# Shaping a nanobody against a Rhodopseudomonas ABM domain protein

A tryptophan, the only one in the target sequence, sits on a helix at the binding site, where helices and strands present a mixture of nonpolar and charged side chains. The target is an ABM domain-containing protein from Rhodopseudomonas, and the binder is a nanobody (VHH).

Target sequence: METDQARAIHLKLRCRGPDGQDLIDYLREAAPFYQELPGVTIRLLRNVERPGEFVEIVEYATREAFDADQIRIAEDQQMLKLLGRWRALLTDPPVVEHYEDISTSIG

Starting nanobody: QVQLVETGGGLVQAGGSLRLSCAASGRTFSIAAVAWFRQAPGTEREFVALIVLSVVPKYADSVKGRFVISRDNDKNMAYLQMNSLKSEDTAIYYCGAIPYGIGGKDEYGKDVNYWGQGTQVTVSS

All structures and changes in binding described here come from computation, not measurement. Residues are numbered sequentially along each chain, without an antibody numbering scheme. Each step makes replacements in the baseline, the best design so far, and is compared with it. The nanobody meets the target through its loops CDR1, CDR2 and CDR3.

## CDR3 between helix and strands

What happens when the binder's CDR3 gains a ring through Gly101Phe? Predicted affinity increases. The glycine offers only a backbone hydrogen bond to target Gln70. Phenylalanine keeps that bond and rests against Ile73 and Ala74 on the target helix, probably burying nonpolar surface that glycine cannot cover. Binder Pro99 also gains a backbone hydrogen bond to target His98. This design becomes the baseline.

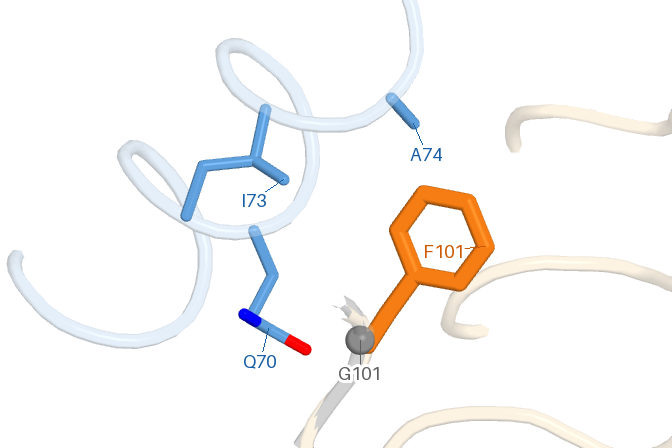
Gly101Phe beside target Gln70, Ile73 and Ala74, with the old residue in gray, the new side chain in orange and target residues in blue. Each close-up shows one of several predicted models, with close polar atoms joined by dashes; the text goes by what most predictions agree on, which may be fewer bonds.

How does the neighbouring replacement Tyr100Leu fare? It is expected to hurt badly. The binder's tyrosine touches Ile9, Tyr60 and Val96 on the target's strands and Phe66 and Gln70 on its helix, and it hydrogen-bonds to Tyr60. With leucine, the nanobody cannot be placed reliably on the target. Leucine has neither ring nor hydroxyl, which suggests that it cannot bridge these surfaces. The baseline keeps its tyrosine.

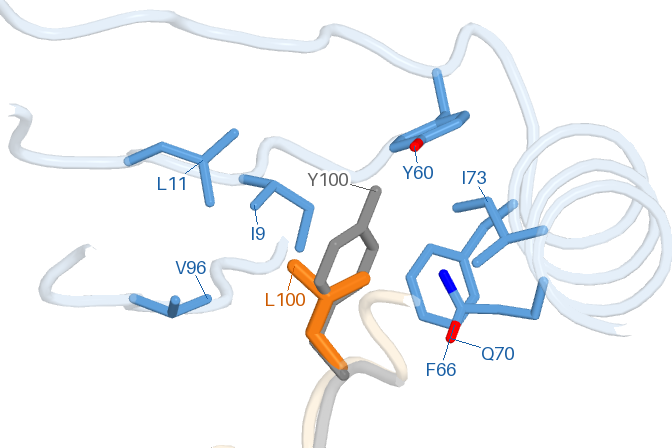
Tyr100Leu among target residues including Ile9, Tyr60, Phe66, Gln70 and Val96.

What comes of pairing Val52Ile in CDR2 with Phe101Leu? The modelled interface deteriorates. Both positions keep their target partners: Gln70 and Ala74 for residue 52, and those plus Ile73 for residue 101. Elsewhere, binder Pro99 and Ile102 lose backbone hydrogen bonds to target His98 and Arg87, respectively. New contacts, including a salt bridge from binder Asp111 to Arg87, apparently do not compensate. This step cannot divide the blame, and neither replacement is kept.

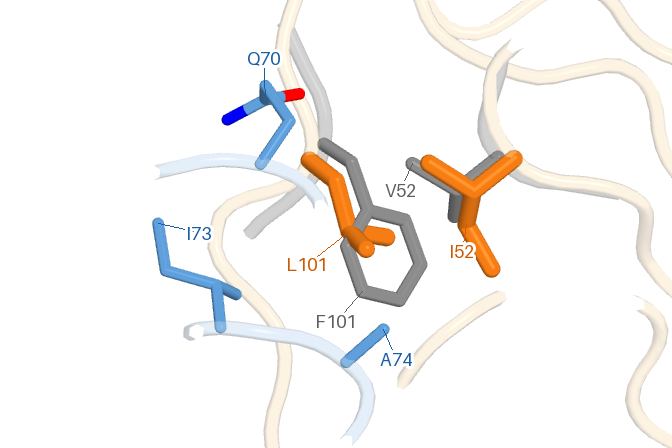
Val52Ile and Phe101Leu near target Gln70, Ile73 and Ala74.

## CDR1 and the target's strands

Where do Phe29Ser in CDR1 and Pro99Leu in CDR3 take the design? Together they are expected to help. Binder Phe29 only grazes target Arg7, Arg63 and Glu100, whereas Ser29 makes backbone hydrogen bonds to both arginines, perhaps because a small residue lets the loop settle closer. At position 99, proline's backbone bond to target His98 gives way to leucine packing against that residue. Either replacement could account for the gain, and both join the baseline.

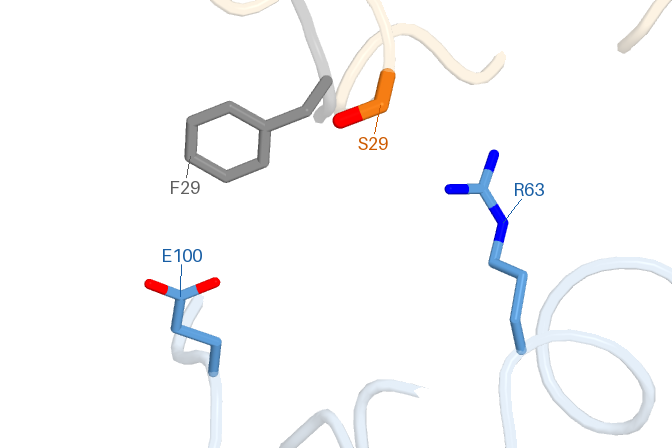
Phe29Ser with target Arg63 and Glu100.

And if Ser29Arg is combined with Tyr100Gln? Predicted affinity decreases sharply. Binder Arg29 keeps the backbone bond to target Arg63 and trades target Arg7 for Glu2. Binder Gln100 touches target Ile9, Phe66 and His98, but lacks tyrosine's contacts with Tyr60, Gln70 and Val96. Given the result of Tyr100Leu, the missing tyrosine is the likelier cause, though it is not isolated here. The baseline stands.

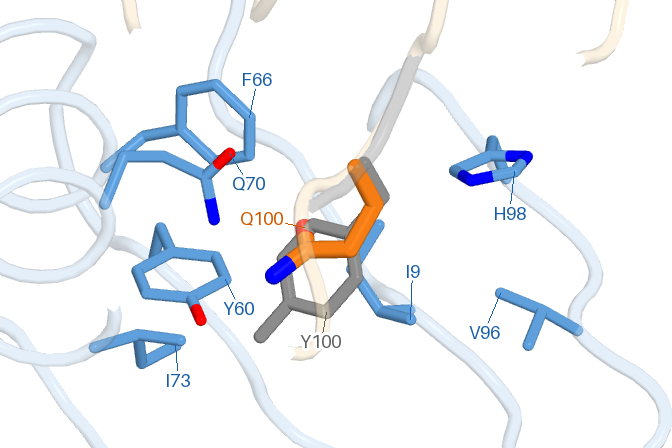
Tyr100Gln amid target residues including Ile9, Tyr60, Phe66 and His98.

## CDR2 and CDR3 along the helices

What does Val52Ile do by itself? It is expected to hurt. Isoleucine meets the same target residues as valine, Gln70 and Ala74. Farther away, binder Ile102 again loses its backbone bond to target Arg87, and binder Lys105 comes up against that arginine, bringing positive charges together. The added carbon may shift how the nanobody sits on the helix, with consequences in another loop. Valine stays.

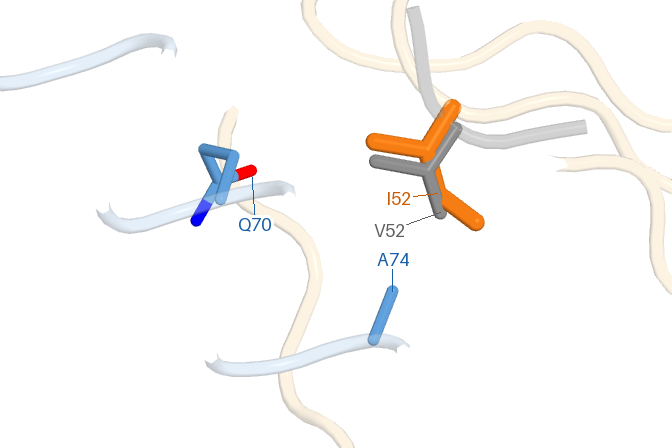
Val52Ile next to target Gln70 and Ala74.

How does the design respond to Lys58Ile with Leu99His? Predicted affinity is about the same. In CDR2, Lys58 lies against target Ala74 and hydrogen-bonds to its backbone, while isoleucine hardly reaches it. Binder His99 likewise only brushes target Phe66 and His98. Binder Val55 gains contact with target Ile71, but the contacts do not clearly explain why the losses cost so little. The pair is not adopted.

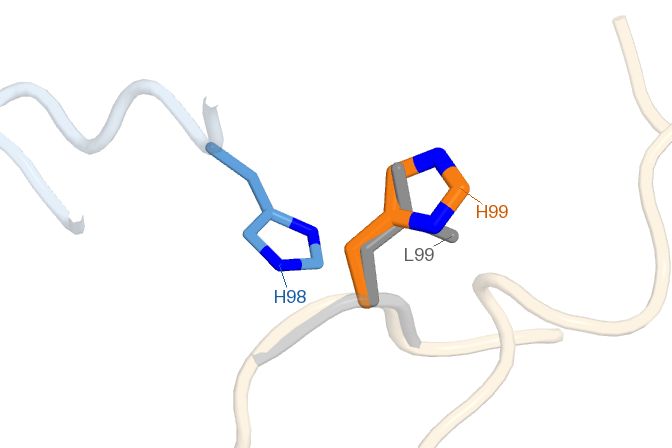
Leu99His beside target His98.

What is the effect of Leu53Phe together with Ile102Val? The modelled interface deteriorates. Binder Phe53 retains leucine's contacts with target Asp67 and Ile71 and adds Gln70. In CDR3, Val102 touches target Trp86 but gives up both the contact with target Val96 and the backbone bond to Arg87. Binder Ala32 also leaves target Phe66. These losses may outweigh the added packing, and the baseline is unchanged.

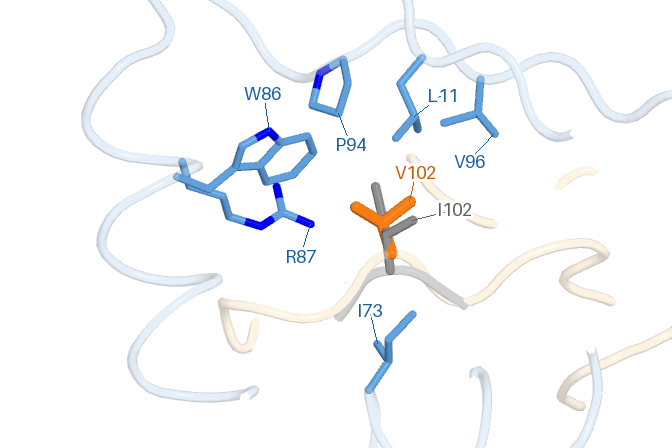
Ile102Val with target residues including Trp86, Arg87, Pro94 and Val96.

What follows from Leu53Val and Val56His, both in CDR2? A decrease in predicted affinity. The shorter Val53 still reaches target Asp67 and Ile71, while His56 keeps target Glu75 but loses Ala74. Poorer nonpolar coverage of the helix is a plausible reason, despite a new backbone bond from binder Ile31 to target Arg63. Both replacements are dropped.

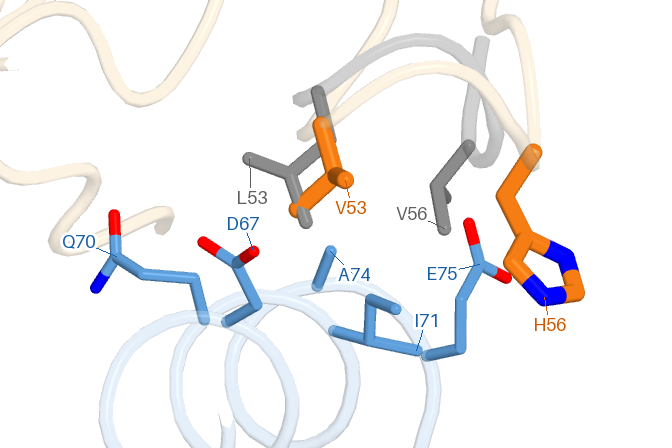
Leu53Val and Val56His along target Asp67, Gln70, Ile71, Ala74 and Glu75.

How does Val52Leu with Phe101Leu compare with the baseline? Predicted affinity holds roughly level. Binder Leu52 keeps target Gln70 and swaps Ala74 for Ile71. Binder Leu101 keeps its backbone bond to Gln70 but no longer covers target Ile73 and Ala74. Binder Ile102 picks up target Ile73 and Leu83, which may compensate. Since leucine and isoleucine are the same size, the earlier cost at position 52 may reflect shape more than bulk. The baseline remains.

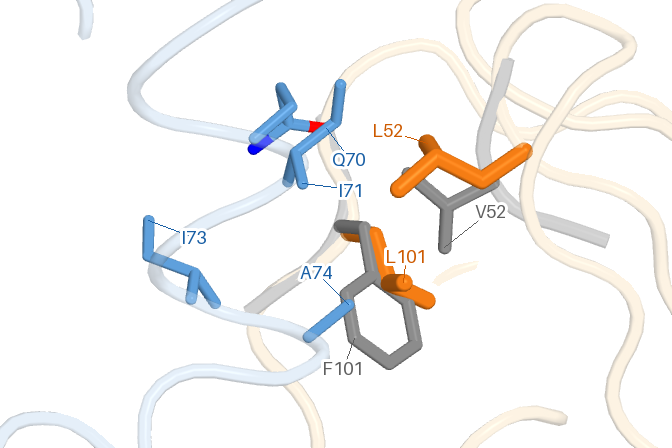
Val52Leu and Phe101Leu facing target Gln70, Ile71, Ile73 and Ala74.

What if Phe101Leu comes with Leu99Ile instead? This pair is expected to hurt severely. Binder Leu101 keeps the phenylalanine's target partners, but Ile99 makes only glancing contact with target Phe66 and His98. Binder Ile102 loses its backbone bond to target Arg87, and binder Ala32 and Val56 part from target Phe66 and Ala74, respectively. Isoleucine branches close to the backbone and might distort CDR3, although its share of the loss is unknown. Neither replacement is carried forward.

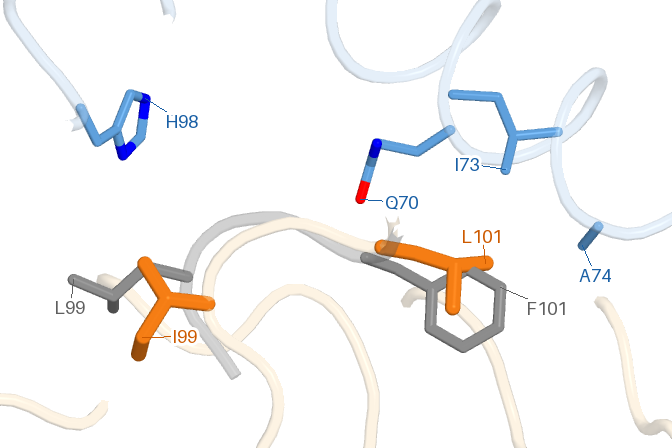
Leu99Ile and Phe101Leu with target Gln70, Ile73, Ala74 and His98.

What do Val55Arg and Phe101Tyr bring? No appreciable change in predicted affinity. Binder Val55 has no lasting contact with the target, whereas the longer arginine reaches target Ile71. Binder Tyr101 reproduces phenylalanine's backbone bond to target Gln70 and its packing against Ile73 and Ala74. The ring appears to do the same job with or without a hydroxyl. The baseline keeps Val55 and Phe101.

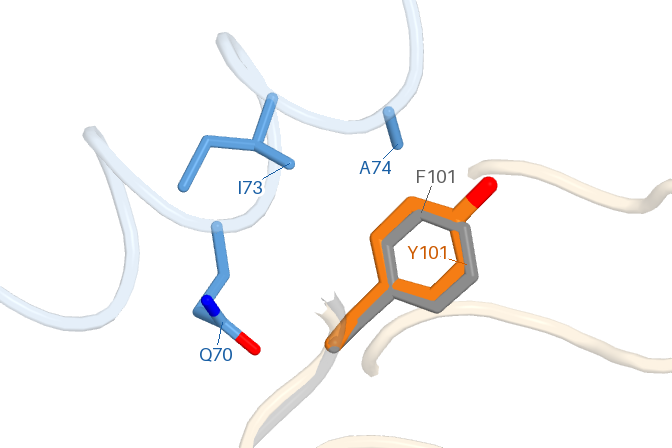
Phe101Tyr against target Gln70, Ile73 and Ala74.

## The CDR3 tip and its surroundings

How do Tyr100Ser and Phe101Glu affect the complex? Predicted affinity decreases steeply. The binder loses both the ring that reaches target Tyr60 and Phe66 and the ring that covers target Ile73 and Ala74. No dependable bound arrangement emerges, so new contacts cannot be described. A small polar residue and a charged one are presumably poor partners for this largely nonpolar surface. The baseline retains both rings.

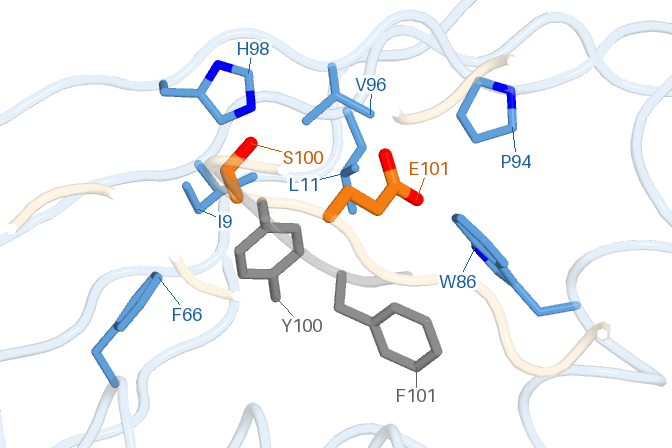
Tyr100Ser and Phe101Glu laid onto the baseline's pose, near target residues including Ile9, Phe66, Trp86 and Val96.

What results from the conservative pair Ile102Leu and Asp111Glu? The modelled interface improves. Binder Leu102 keeps the backbone bond to target Arg87 and packs against target Trp86, where isoleucine met Val96. Binder Gly103 loses its own backbone bond to Arg87. Neither acid at binder position 111 makes a persistent target contact. Leucine's fit against the broad tryptophan ring is a plausible explanation, but an indirect effect of Glu111 cannot be excluded. Both enter the baseline.

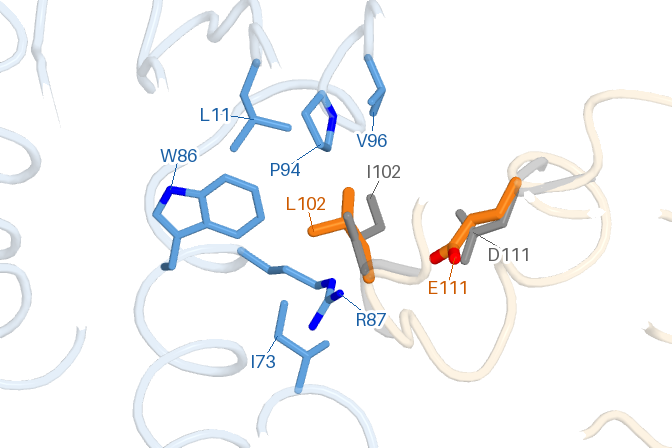
Ile102Leu and Asp111Glu, with target residues including Trp86, Arg87 and Val96.

Which way does Leu53Arg with Leu99Ile move the design? Predicted affinity decreases. Binder Arg53 still touches target Asp67 and Ile71 and forms a salt bridge with Asp67, but it also approaches the positive charge of target Arg63. Repulsion may offset the attraction. Binder Ile99 retains contact with target His98, yet it appeared in an earlier unfavorable pair and may contribute here too. Both replacements are set aside.

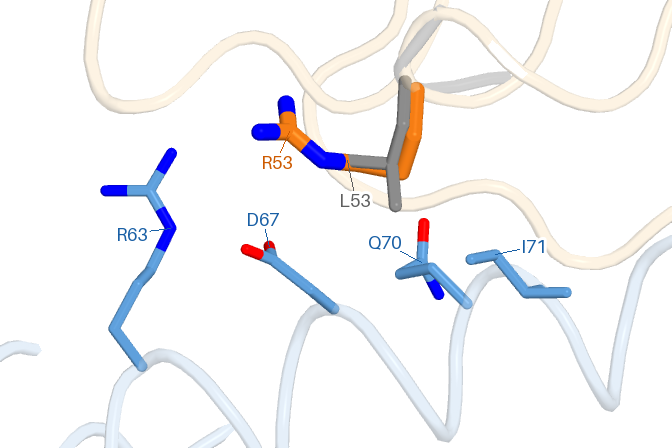
Leu53Arg among target Arg63, Asp67, Gln70 and Ile71.

What happens when Leu99Lys and Tyr100Asp put opposite charges side by side? The modelled interface deteriorates greatly. Binder Lys99 only skims target Phe66 and His98. Binder Asp100 touches target Val96 and hydrogen-bonds to His98, but no longer reaches Ile9, Tyr60, Phe66 or Gln70, probably leaving much of that pocket unfilled. The salt bridge from binder Arg27 to target Glu100 also disappears, as does the contact of binder Leu102 with target Trp86. The baseline stands.

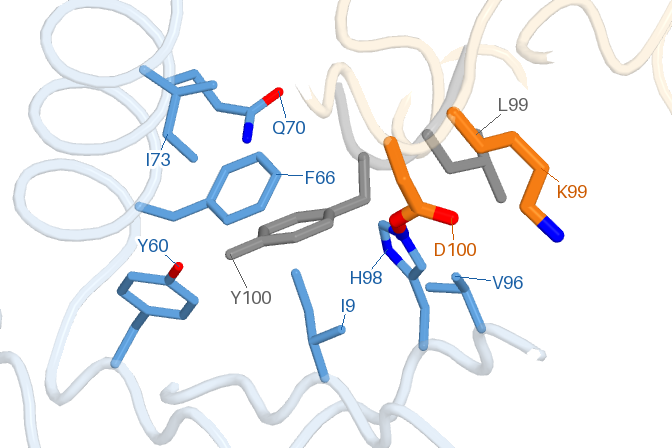
Leu99Lys and Tyr100Asp near target residues including Ile9, Tyr60, Phe66, Val96 and His98.

How does Tyr100Arg fare alone? It is expected to hurt a great deal. Like tyrosine, arginine lies against target Ile9 and Phe66 and hydrogen-bonds to Tyr60, and it adds a salt bridge to target Asp69. However, it misses Gln70 and Val96, and binder Leu102 comes away from target Trp86. Polar bonds apparently cannot make up for an aromatic ring that fills the pocket. Tyrosine is retained.

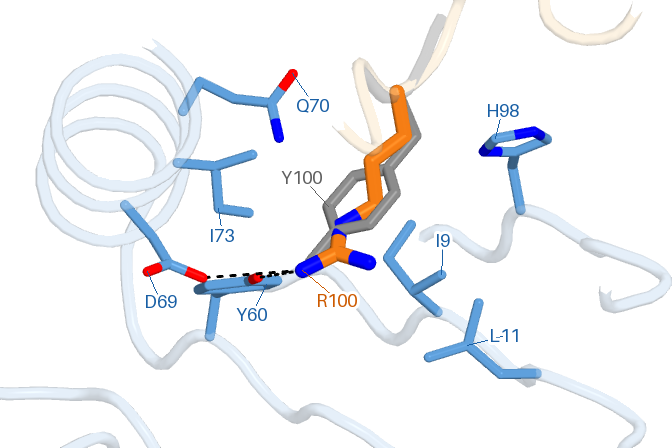
Tyr100Arg with target residues including Ile9, Tyr60, Asp69 and Gln70.

## The whole interface

The best design overall carries Phe29Ser, Pro99Leu, Gly101Phe, Ile102Leu and Asp111Glu. Its predicted binding is far better than that of the starting nanobody, and its interface is modelled with confidence.

Final nanobody: QVQLVETGGGLVQAGGSLRLSCAASGRTSSIAAVAWFRQAPGTEREFVALIVLSVVPKYADSVKGRFVISRDNDKNMAYLQMNSLKSEDTAIYYCGAILYFLGGKDEYGKEVNYWGQGTQVTVSS

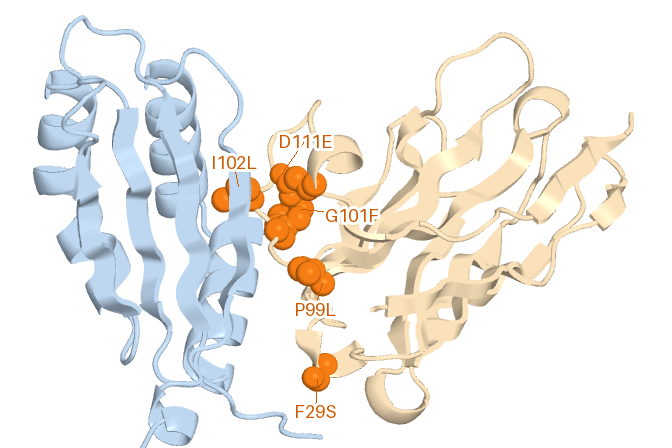
The final complex, with the target in pale blue, the binder in pale orange and the side chains that differ from the start as orange spheres.

Above all, the predictions favor tyrosine at binder position 100, spanning the target's strands and helix and hydrogen-bonding to its Tyr60. Every design without it fares far worse, including those with leucine or arginine as the only replacement. Position 101 suits an aromatic ring over target Ile73 and Ala74. Leucines at binder positions 99 and 102, against target His98 and Trp86, and a small serine at 29 are also favored, though each arrived as part of a pair.

In CDR2, the predictions favor keeping the modest nonpolar side chains of Val52, Leu53 and Val56 along the target helix. They argue against isoleucine at 52 and, less certainly, at 99. They also suggest avoiding positive charges close to target Arg63 or Arg87, and replacements that cost binder residue 102 its backbone hydrogen bond to Arg87.